# Replacements in a nanobody designed against ribosomal protein uS19

The target is uS19, a protein of the small ribosomal subunit, from Latilactobacillus sakei subsp. sakei.

Target sequence: MSRSLKKGPFADAHLLNKIEAQADSEKKQVIKTWSRRSTIFPSFIGYTIAVYDGRKHVPVFISDDMVGHKLGEFVPTRTFHGHGNDDKKTKAR

Starting design, a 115-residue nanobody (VHH): QLQLVESGGGLVQAGGSMRLSCAASRNIEKSLVGWHRQAPGKQRELVAKIVRSYTLYADSVKGRFTISRDNTKNTVYLQMNSLKVEDTAVYYCAAFPYDELKRYWGQGTQVTVSS

Structure prediction before any mutation:
Amino acid sequence: MSRSLKKGPFADAHLLNKIEAQADSEKKQVIKTWSRRSTIFPSFIGYTIAVYDGRKHVPVFISDDMVGHKLGEFVPTRTFHGHGNDDKKTKAR
Amino acid sequence: QLQLVESGGGLVQAGGSMRLSCAASRNIEKSLVGWHRQAPGKQRELVAKIVRSYTLYADSVKGRFTISRDNTKNTVYLQMNSLKVEDTAVYYCAAFPYDELKRYWGQGTQVTVSS
Repeated sequence: MSRSLKKGPFADAHLLNKIEAQADSEKKQVIKTWSRRSTIFPSFIGYTIAVYDGRKHVPVFISDDMVGHKLGEFVPTRTFHGHGNDDKKTKAR
Repeated sequence: QLQLVESGGGLVQAGGSMRLSCAASRNIEKSLVGWHRQAPGKQRELVAKIVRSYTLYADSVKGRFTISRDNTKNTVYLQMNSLKVEDTAVYYCAAFPYDELKRYWGQGTQVTVSS
């Protein structure tokens, strides 16, 4: 039962560790993560979290209205259209 | 609103062992918990922390110290083996409930390692 509620109770431990490490700092460094599945907790407010989209880490500033959502909701995934790996040369796709 | 009380500190000979306990006044399952220490004239430094099954140790204590927790007792432990004089410090328990915006600290317990 509790595992089916990923949206509310879950965040990856490595992300929680990085949040905790800077909790008392006035100047917060950007946190890189691959954890699209993590729920945004109140302790995340004010951080910029760079979330992997399949190609690069995309920075997302965390505001209070984002609490309860998953990080991946703010970073669309990027996939190729089938011909291979040249896609990175095009702008913002 | 979360109280943390450390116990188990004291005087120990170099090479000896000691176990610290930290009792929490409420459930700490949804918290990152850990131990920090502060030697005289130095900044407080991380010793070890744990969230769920993830643990992290300062390089200076790896292989000698083990952090653990018992959520049914709301208690965090630090097993310290092969103690060195440089481990002498006040040891503080900390809890970071990740559904809150603040960290909680205990009052500290003195560990003194004599040669």

The site comprises target residues A13, H14, L16, N17, I19, E20, A21, P42 and S43 in helices, and P9, A11, A23, D24 and F41 in loops. The nanobody meets it with all three binding loops, CDR1, CDR2 and CDR3. Numbering is sequential along each chain and follows no antibody scheme.

Every structure and every change in binding here is computed, not measured. Each mutant carries one replacement in the binder and is compared with the running best, initially the starting design.

## 1. R103->G

Binder R103, in CDR3, forms salt bridges with target E20 and D24, and also packs against E20 and hydrogen-bonds to its backbone. If the binder is given R103->G, it will likely bind the target far worse. No reliable binding pose emerges. Glycine has no side chain to pair with the two acidic residues, which probably explains the loss.

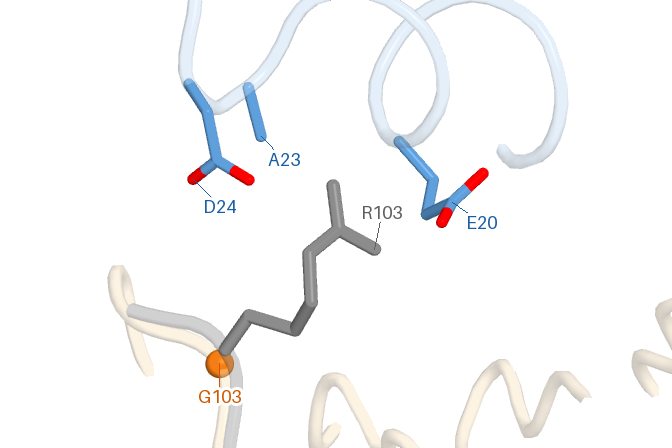
R103->G laid onto the earlier pose near target E20, A23 and D24, with the old side chain gray, the replacement orange and target residues blue. These views use one predicted model apiece and draw its polar contacts as dashes; the text goes by what most predictions agree on, which may be fewer bonds.

## 2. R103->A

Alanine replaces the same arginine, the partner of target E20 and D24. If R103->A is tested, it should come out far behind the running best. The complex again lacks a dependable arrangement. Alanine restricts the backbone more than glycine does, so the missing arginine side chain is a likelier cause than added flexibility.

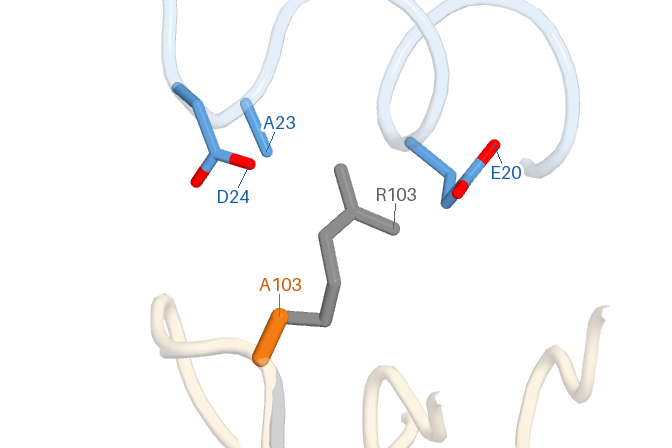
R103->A overlaid on the earlier pose, with target E20, A23 and D24.

## 3. F96->M

Binder F96, in CDR3, rests against target I19, E20, A23 and S43. What F96->M does, in the prediction, is reduce binding sharply. The mutant cannot be placed on the target with confidence. Methionine is hydrophobic, but its flexible chain may be a poor substitute for a flat ring that touches two separate stretches of the target.

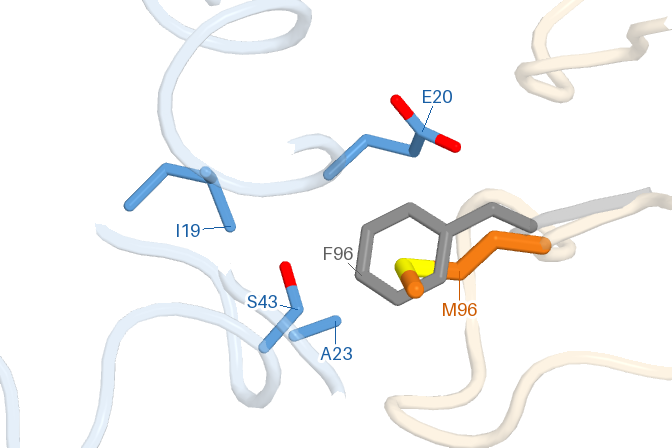
F96->M laid onto the earlier pose among target I19, E20, A23 and S43.

## 4. F96->L

Leucine takes the place of the ring that contacts target I19, E20, A23 and S43. The predicted outcome of F96->L is a greatly destabilized complex. Its geometry is uncertain. With both a branched and an unbranched nonpolar residue falling short, this position seems to need the size or shape of phenylalanine.

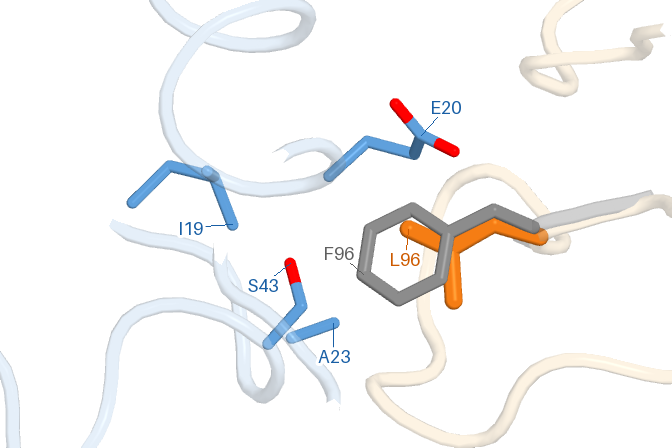
F96->L overlaid on the earlier pose, with target I19, E20, A23 and S43.

## 5. D99->L

Binder D99, in CDR3, only grazes target F41 and P42. D99->L is likely a setback for binding. The leucine packs against target L16 and F41, but the nanobody adopts a different pose. Accommodating the larger side chain may cost more across the interface than the local packing returns.

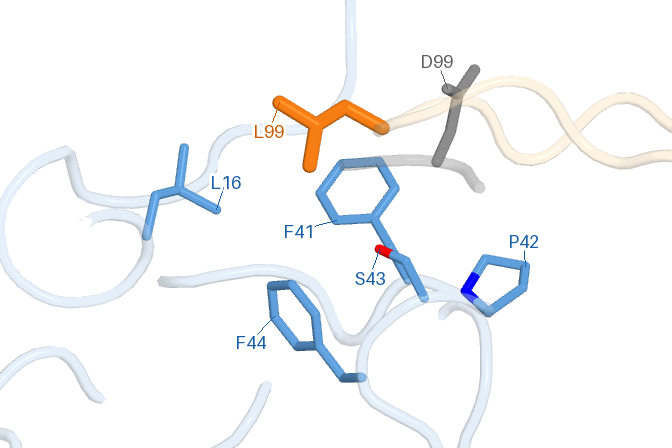
D99->L with target L16, F41, P42, S43 and F44.

## 6. E100->V

Binder E100, in CDR3, makes only marginal contact with target P42 and S43. In the presence of E100->V, predicted binding appears greatly diminished. No trustworthy pose is found, and the sparse contacts of the glutamate do not explain so large an effect.

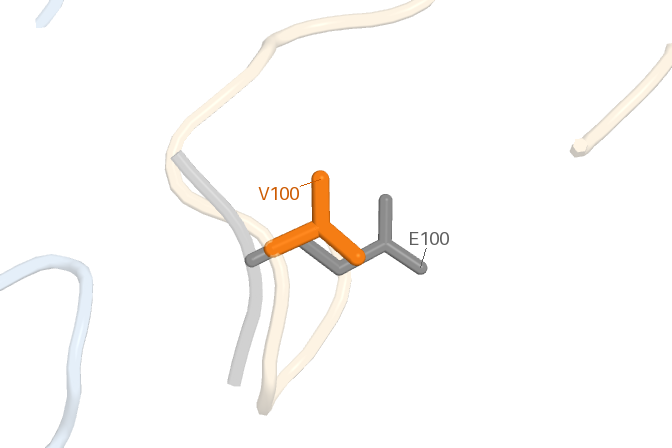
E100->V laid onto the earlier pose, with no target residue close enough to be drawn.

## 7. Y54->I

Binder Y54, in CDR2, lies against target A13 and N17. If the binder is given Y54->I, it will likely bind the target worse. Isoleucine keeps the contact with target A13 but loses N17, while binder V51 gains packing against target L16. The shorter side chain presumably covers less of the helix than the ring, and the gain nearby does not appear to compensate.

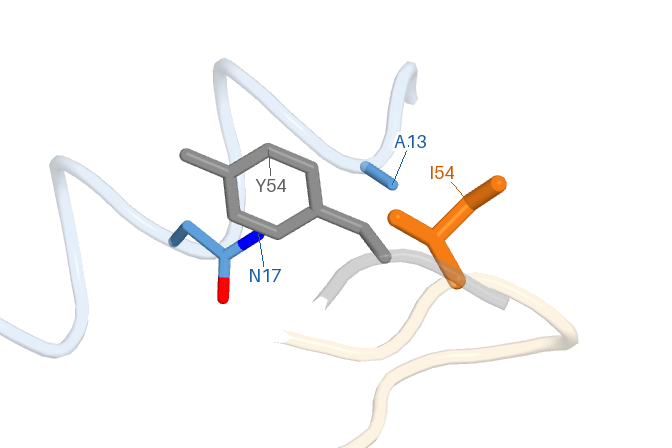
Y54->I beside target A13 and N17.

## 8. Y98->L

Binder Y98, in CDR3, packs against target L16 and F41, and its backbone hydrogen-bonds with target S43, including a bond between the two main chains. If Y98->L is tested, it should come out behind the running best. Leucine retains all these contacts, so they do not account for the difference. An aromatic ring may simply fill this hydrophobic patch more fully.

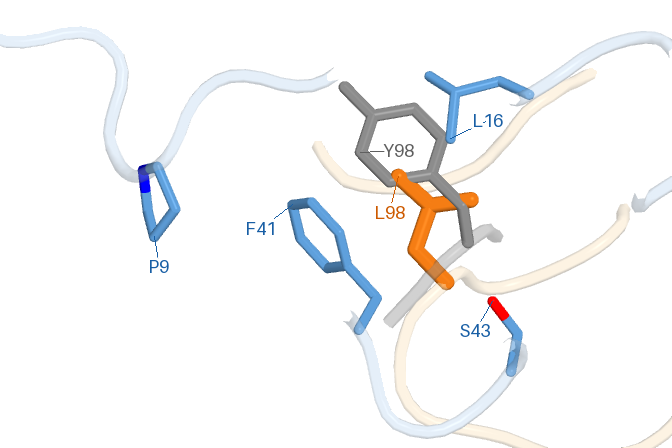
Y98->L with target P9, L16, F41 and S43.

## 9. R103->N

Asparagine replaces the arginine that bridges target E20 and D24. What R103->N is expected to do is reduce binding severely. The binder has no well-defined position on the target. Asparagine can donate hydrogen bonds but, like glycine and alanine, is short and neutral, which suggests a need for positive charge, reach or both.

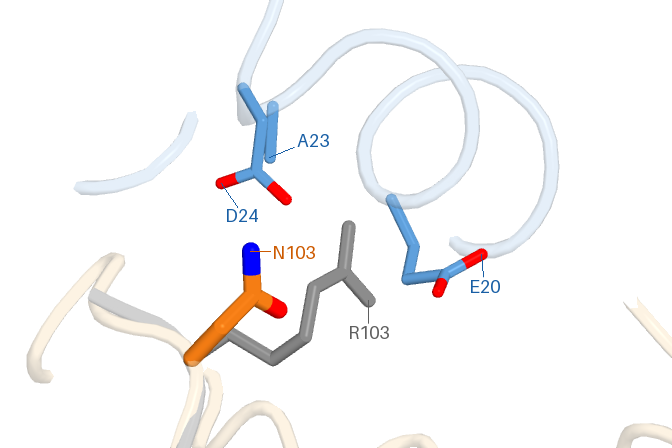
R103->N superimposed on the earlier pose near target E20, A23 and D24.

## 10. E100->M

Methionine replaces the glutamate that brushes target P42 and S43. The computed outcome of E100->M is a much less stable complex. No convincing pose results. Since nonpolar residues of two different shapes fare alike, the charge or polarity of binder E100 may help organize CDR3, although its target contacts offer no evidence for this.

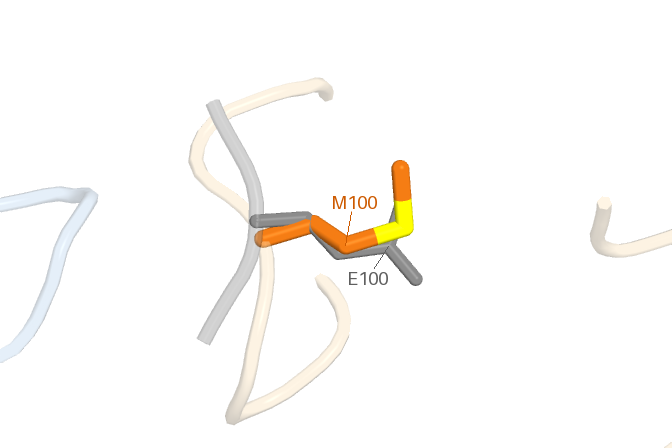
E100->M overlaid on the earlier pose, where no target residue is near enough to show.

## 11. R52->G

Binder R52, in CDR2, hydrogen-bonds to the backbone of target A11 and packs against target A13. R52->G is likely an improvement in binding. Glycine makes no persistent contact with the target, so the benefit is presumably indirect: it may let CDR2 settle more comfortably, or spare the cost of immobilizing a long, charged side chain. This mutant becomes the running best, and R52->G is carried forward.

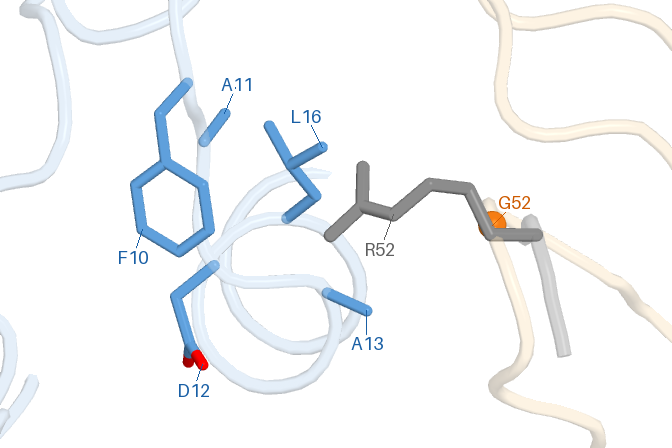
R52->G with target F10, A11, D12, A13 and L16.

## 12. Y98->R

Arginine replaces the tyrosine that lies against target L16 and F41 and bonds through its backbone to target S43. In the presence of Y98->R, modelled binding appears strongly diminished. The pose is too uncertain to assign contacts. A charged group probably suits this nonpolar patch poorly, consistent with the milder loss for leucine.

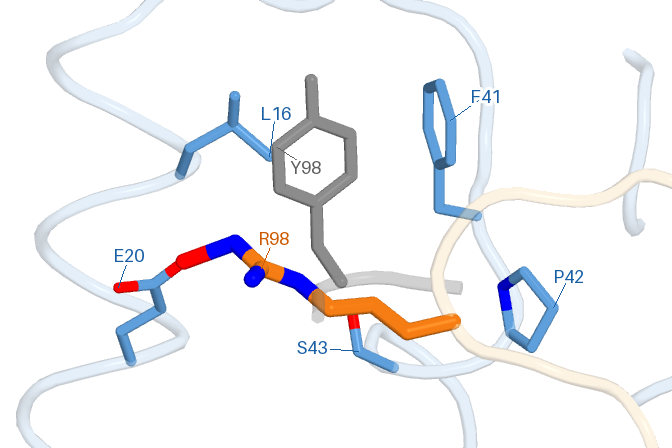
Y98->R with target L16, E20, F41, P42 and S43.

## 13. K49->H

Binder K49, in CDR2, forms a hydrogen bond with target N17 and a salt bridge with target E20. If the binder is given K49->H, it will likely bind the target much more weakly. No reliable complex is obtained. Histidine is shorter than lysine and mostly uncharged at neutral pH, so it probably cannot sustain the salt bridge.

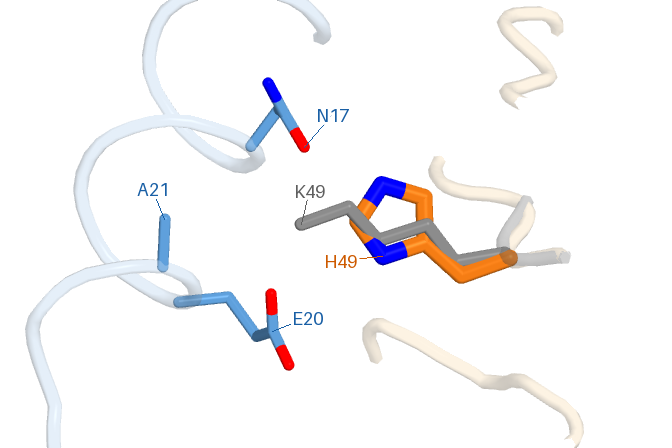
K49->H laid onto the earlier pose beside target N17, E20 and A21.

## 14. L32->K

Binder L32, in CDR1, sits against target N17 and E20. If L32->K is tested, it should come out far behind the running best. Its placement on the target is unresolved. Although lysine could in principle pair with target E20, binder K49 and R103 already do so, and a third positive charge may crowd them while sacrificing compact nonpolar packing.

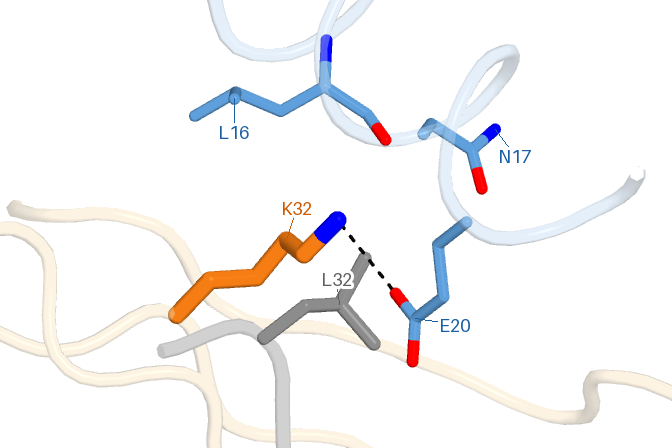
L32->K with target L16, N17 and E20.

## 15. K49->N

Asparagine replaces the lysine that engages target N17 and E20. What K49->N does, by prediction, is cut binding drastically. The calculation settles on no dependable pose. Both asparagine and histidine can form hydrogen bonds, so the length and charge of lysine are the likely requirements.

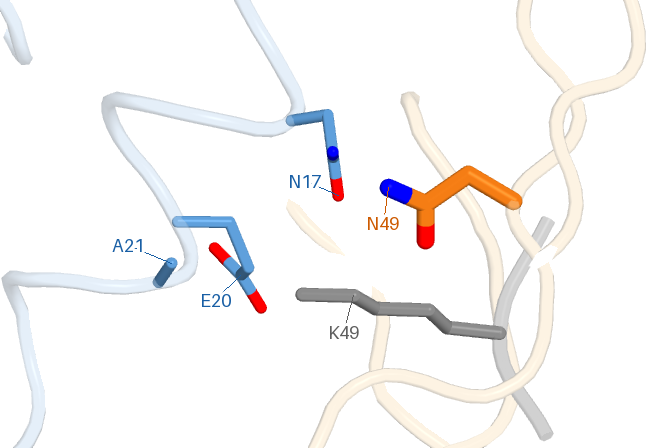
K49->N near target N17, E20 and A21.

## 16. L101->T

Binder L101, in CDR3, has only glancing contact with target P42 and S43. The predicted outcome of L101->T is a more stable complex. Threonine packs against target P42, and the neighboring binder E100 gains a main-chain hydrogen bond to the backbone of target S43. The smaller, beta-branched residue may let the loop lie closer to the target. This mutant, carrying R52->G + L101->T, becomes the running best.

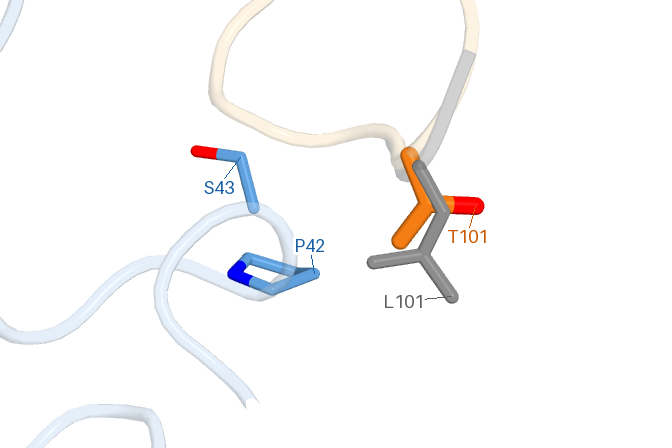
L101->T beside target P42 and S43.

## 17. D99->V

Valine replaces the aspartate that lightly touches target F41 and P42. D99->V is likely a wash for binding. Valine packs against target F41, but this small gain may be offset by the loss of the aspartate. Its compact shape may be easier to accommodate than leucine, though that replacement was made in the starting design. The running best keeps D99.

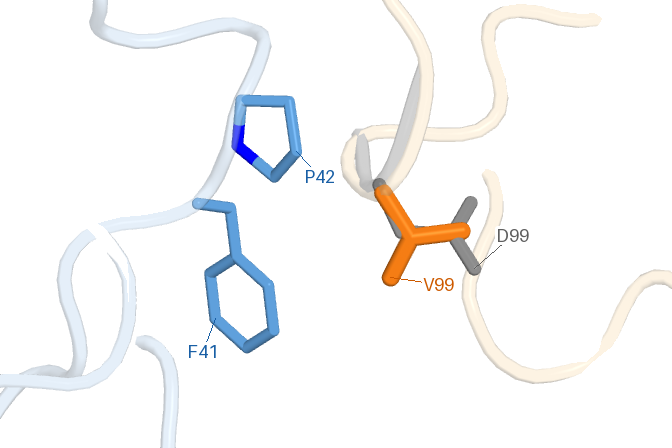
D99->V with target F41 and P42.

## 18. D99->G

Glycine replaces the same aspartate at the edge of target F41 and P42. In the presence of D99->G, computed binding appears greatly diminished. No clear pose emerges. Because valine is tolerated, loss of charge alone is an unlikely cause, and glycine may instead loosen the loop that presents binder F96 and Y98.

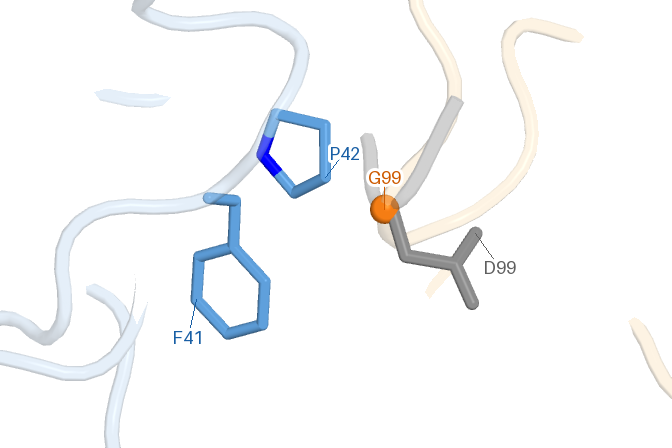
D99->G overlaid on the earlier pose near target F41 and P42.

## 19. Y54->Q

In the running best, binder Y54 packs against target A13, H14 and N17. If the binder is given Y54->Q, it will likely bind the target far worse. Glutamine retains only the contact with target A13, and binder K49 loses its hydrogen bond to target N17. Together with the isoleucine result, this suggests that the broad ring helps seat CDR2 on the helix, a job that a flexible polar chain does especially poorly.

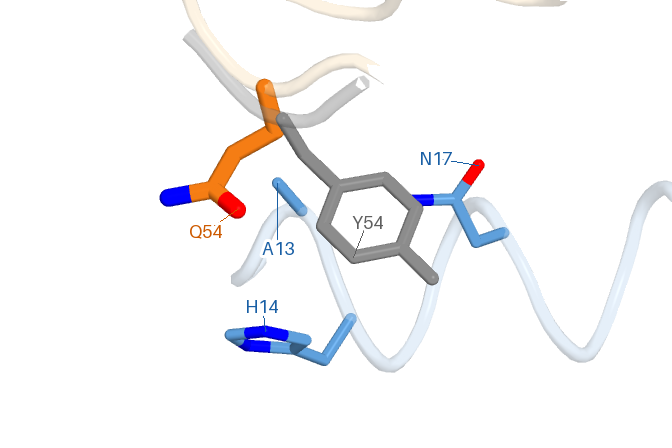
Y54->Q with target A13, H14 and N17.

## The final design

The overall best design carries R52->G + L101->T. It is predicted to bind far better than the starting design, and its interface is modelled with confidence.

Final sequence: QLQLVESGGGLVQAGGSMRLSCAASRNIEKSLVGWHRQAPGKQRELVAKIVGSYTLYADSVKGRFTISRDNTKNTVYLQMNSLKVEDTAVYYCAAFPYDETKRYWGQGTQVTVSS

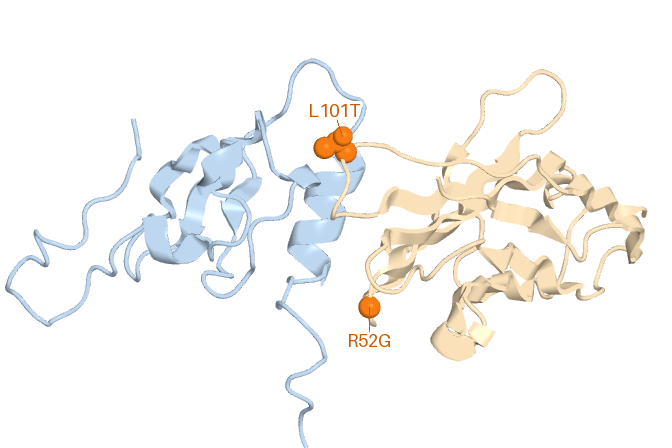
The whole final complex, with the target pale blue, the binder pale orange and the positions changed by R52->G + L101->T shown as orange spheres.

## What this target wants from a binder

The predictions favor long, positively charged side chains facing the acidic part of the site. Binder K49 pairs with target E20 and hydrogen-bonds to N17, while binder R103 bridges target E20 and D24. Shorter, neutral residues are strongly disfavored at both positions. The preference for charge does not extend to binder position 32, where leucine is much preferred to lysine.

Aromatic rings carry much of the modelled packing: binder F96 against target I19, E20, A23 and S43, binder Y98 against target L16 and F41, and binder Y54 along target A13, H14 and N17. Every non-aromatic replacement tried at these positions lowers predicted binding, even the hydrophobic ones. Binder V51 adds packing against target A13 and L16 but is not itself varied.

At two other binder positions the predictions favor smaller residues: glycine at 52, despite the contacts it gives up, and threonine at 101, which meets target P42 while the backbones of binder Y98 and E100 bond to target S43. Sparse contact does not make a position free to change, however. The predictions favor keeping glutamate at binder position 100 over valine or methionine, and using aspartate or valine at position 99 while avoiding leucine and especially glycine.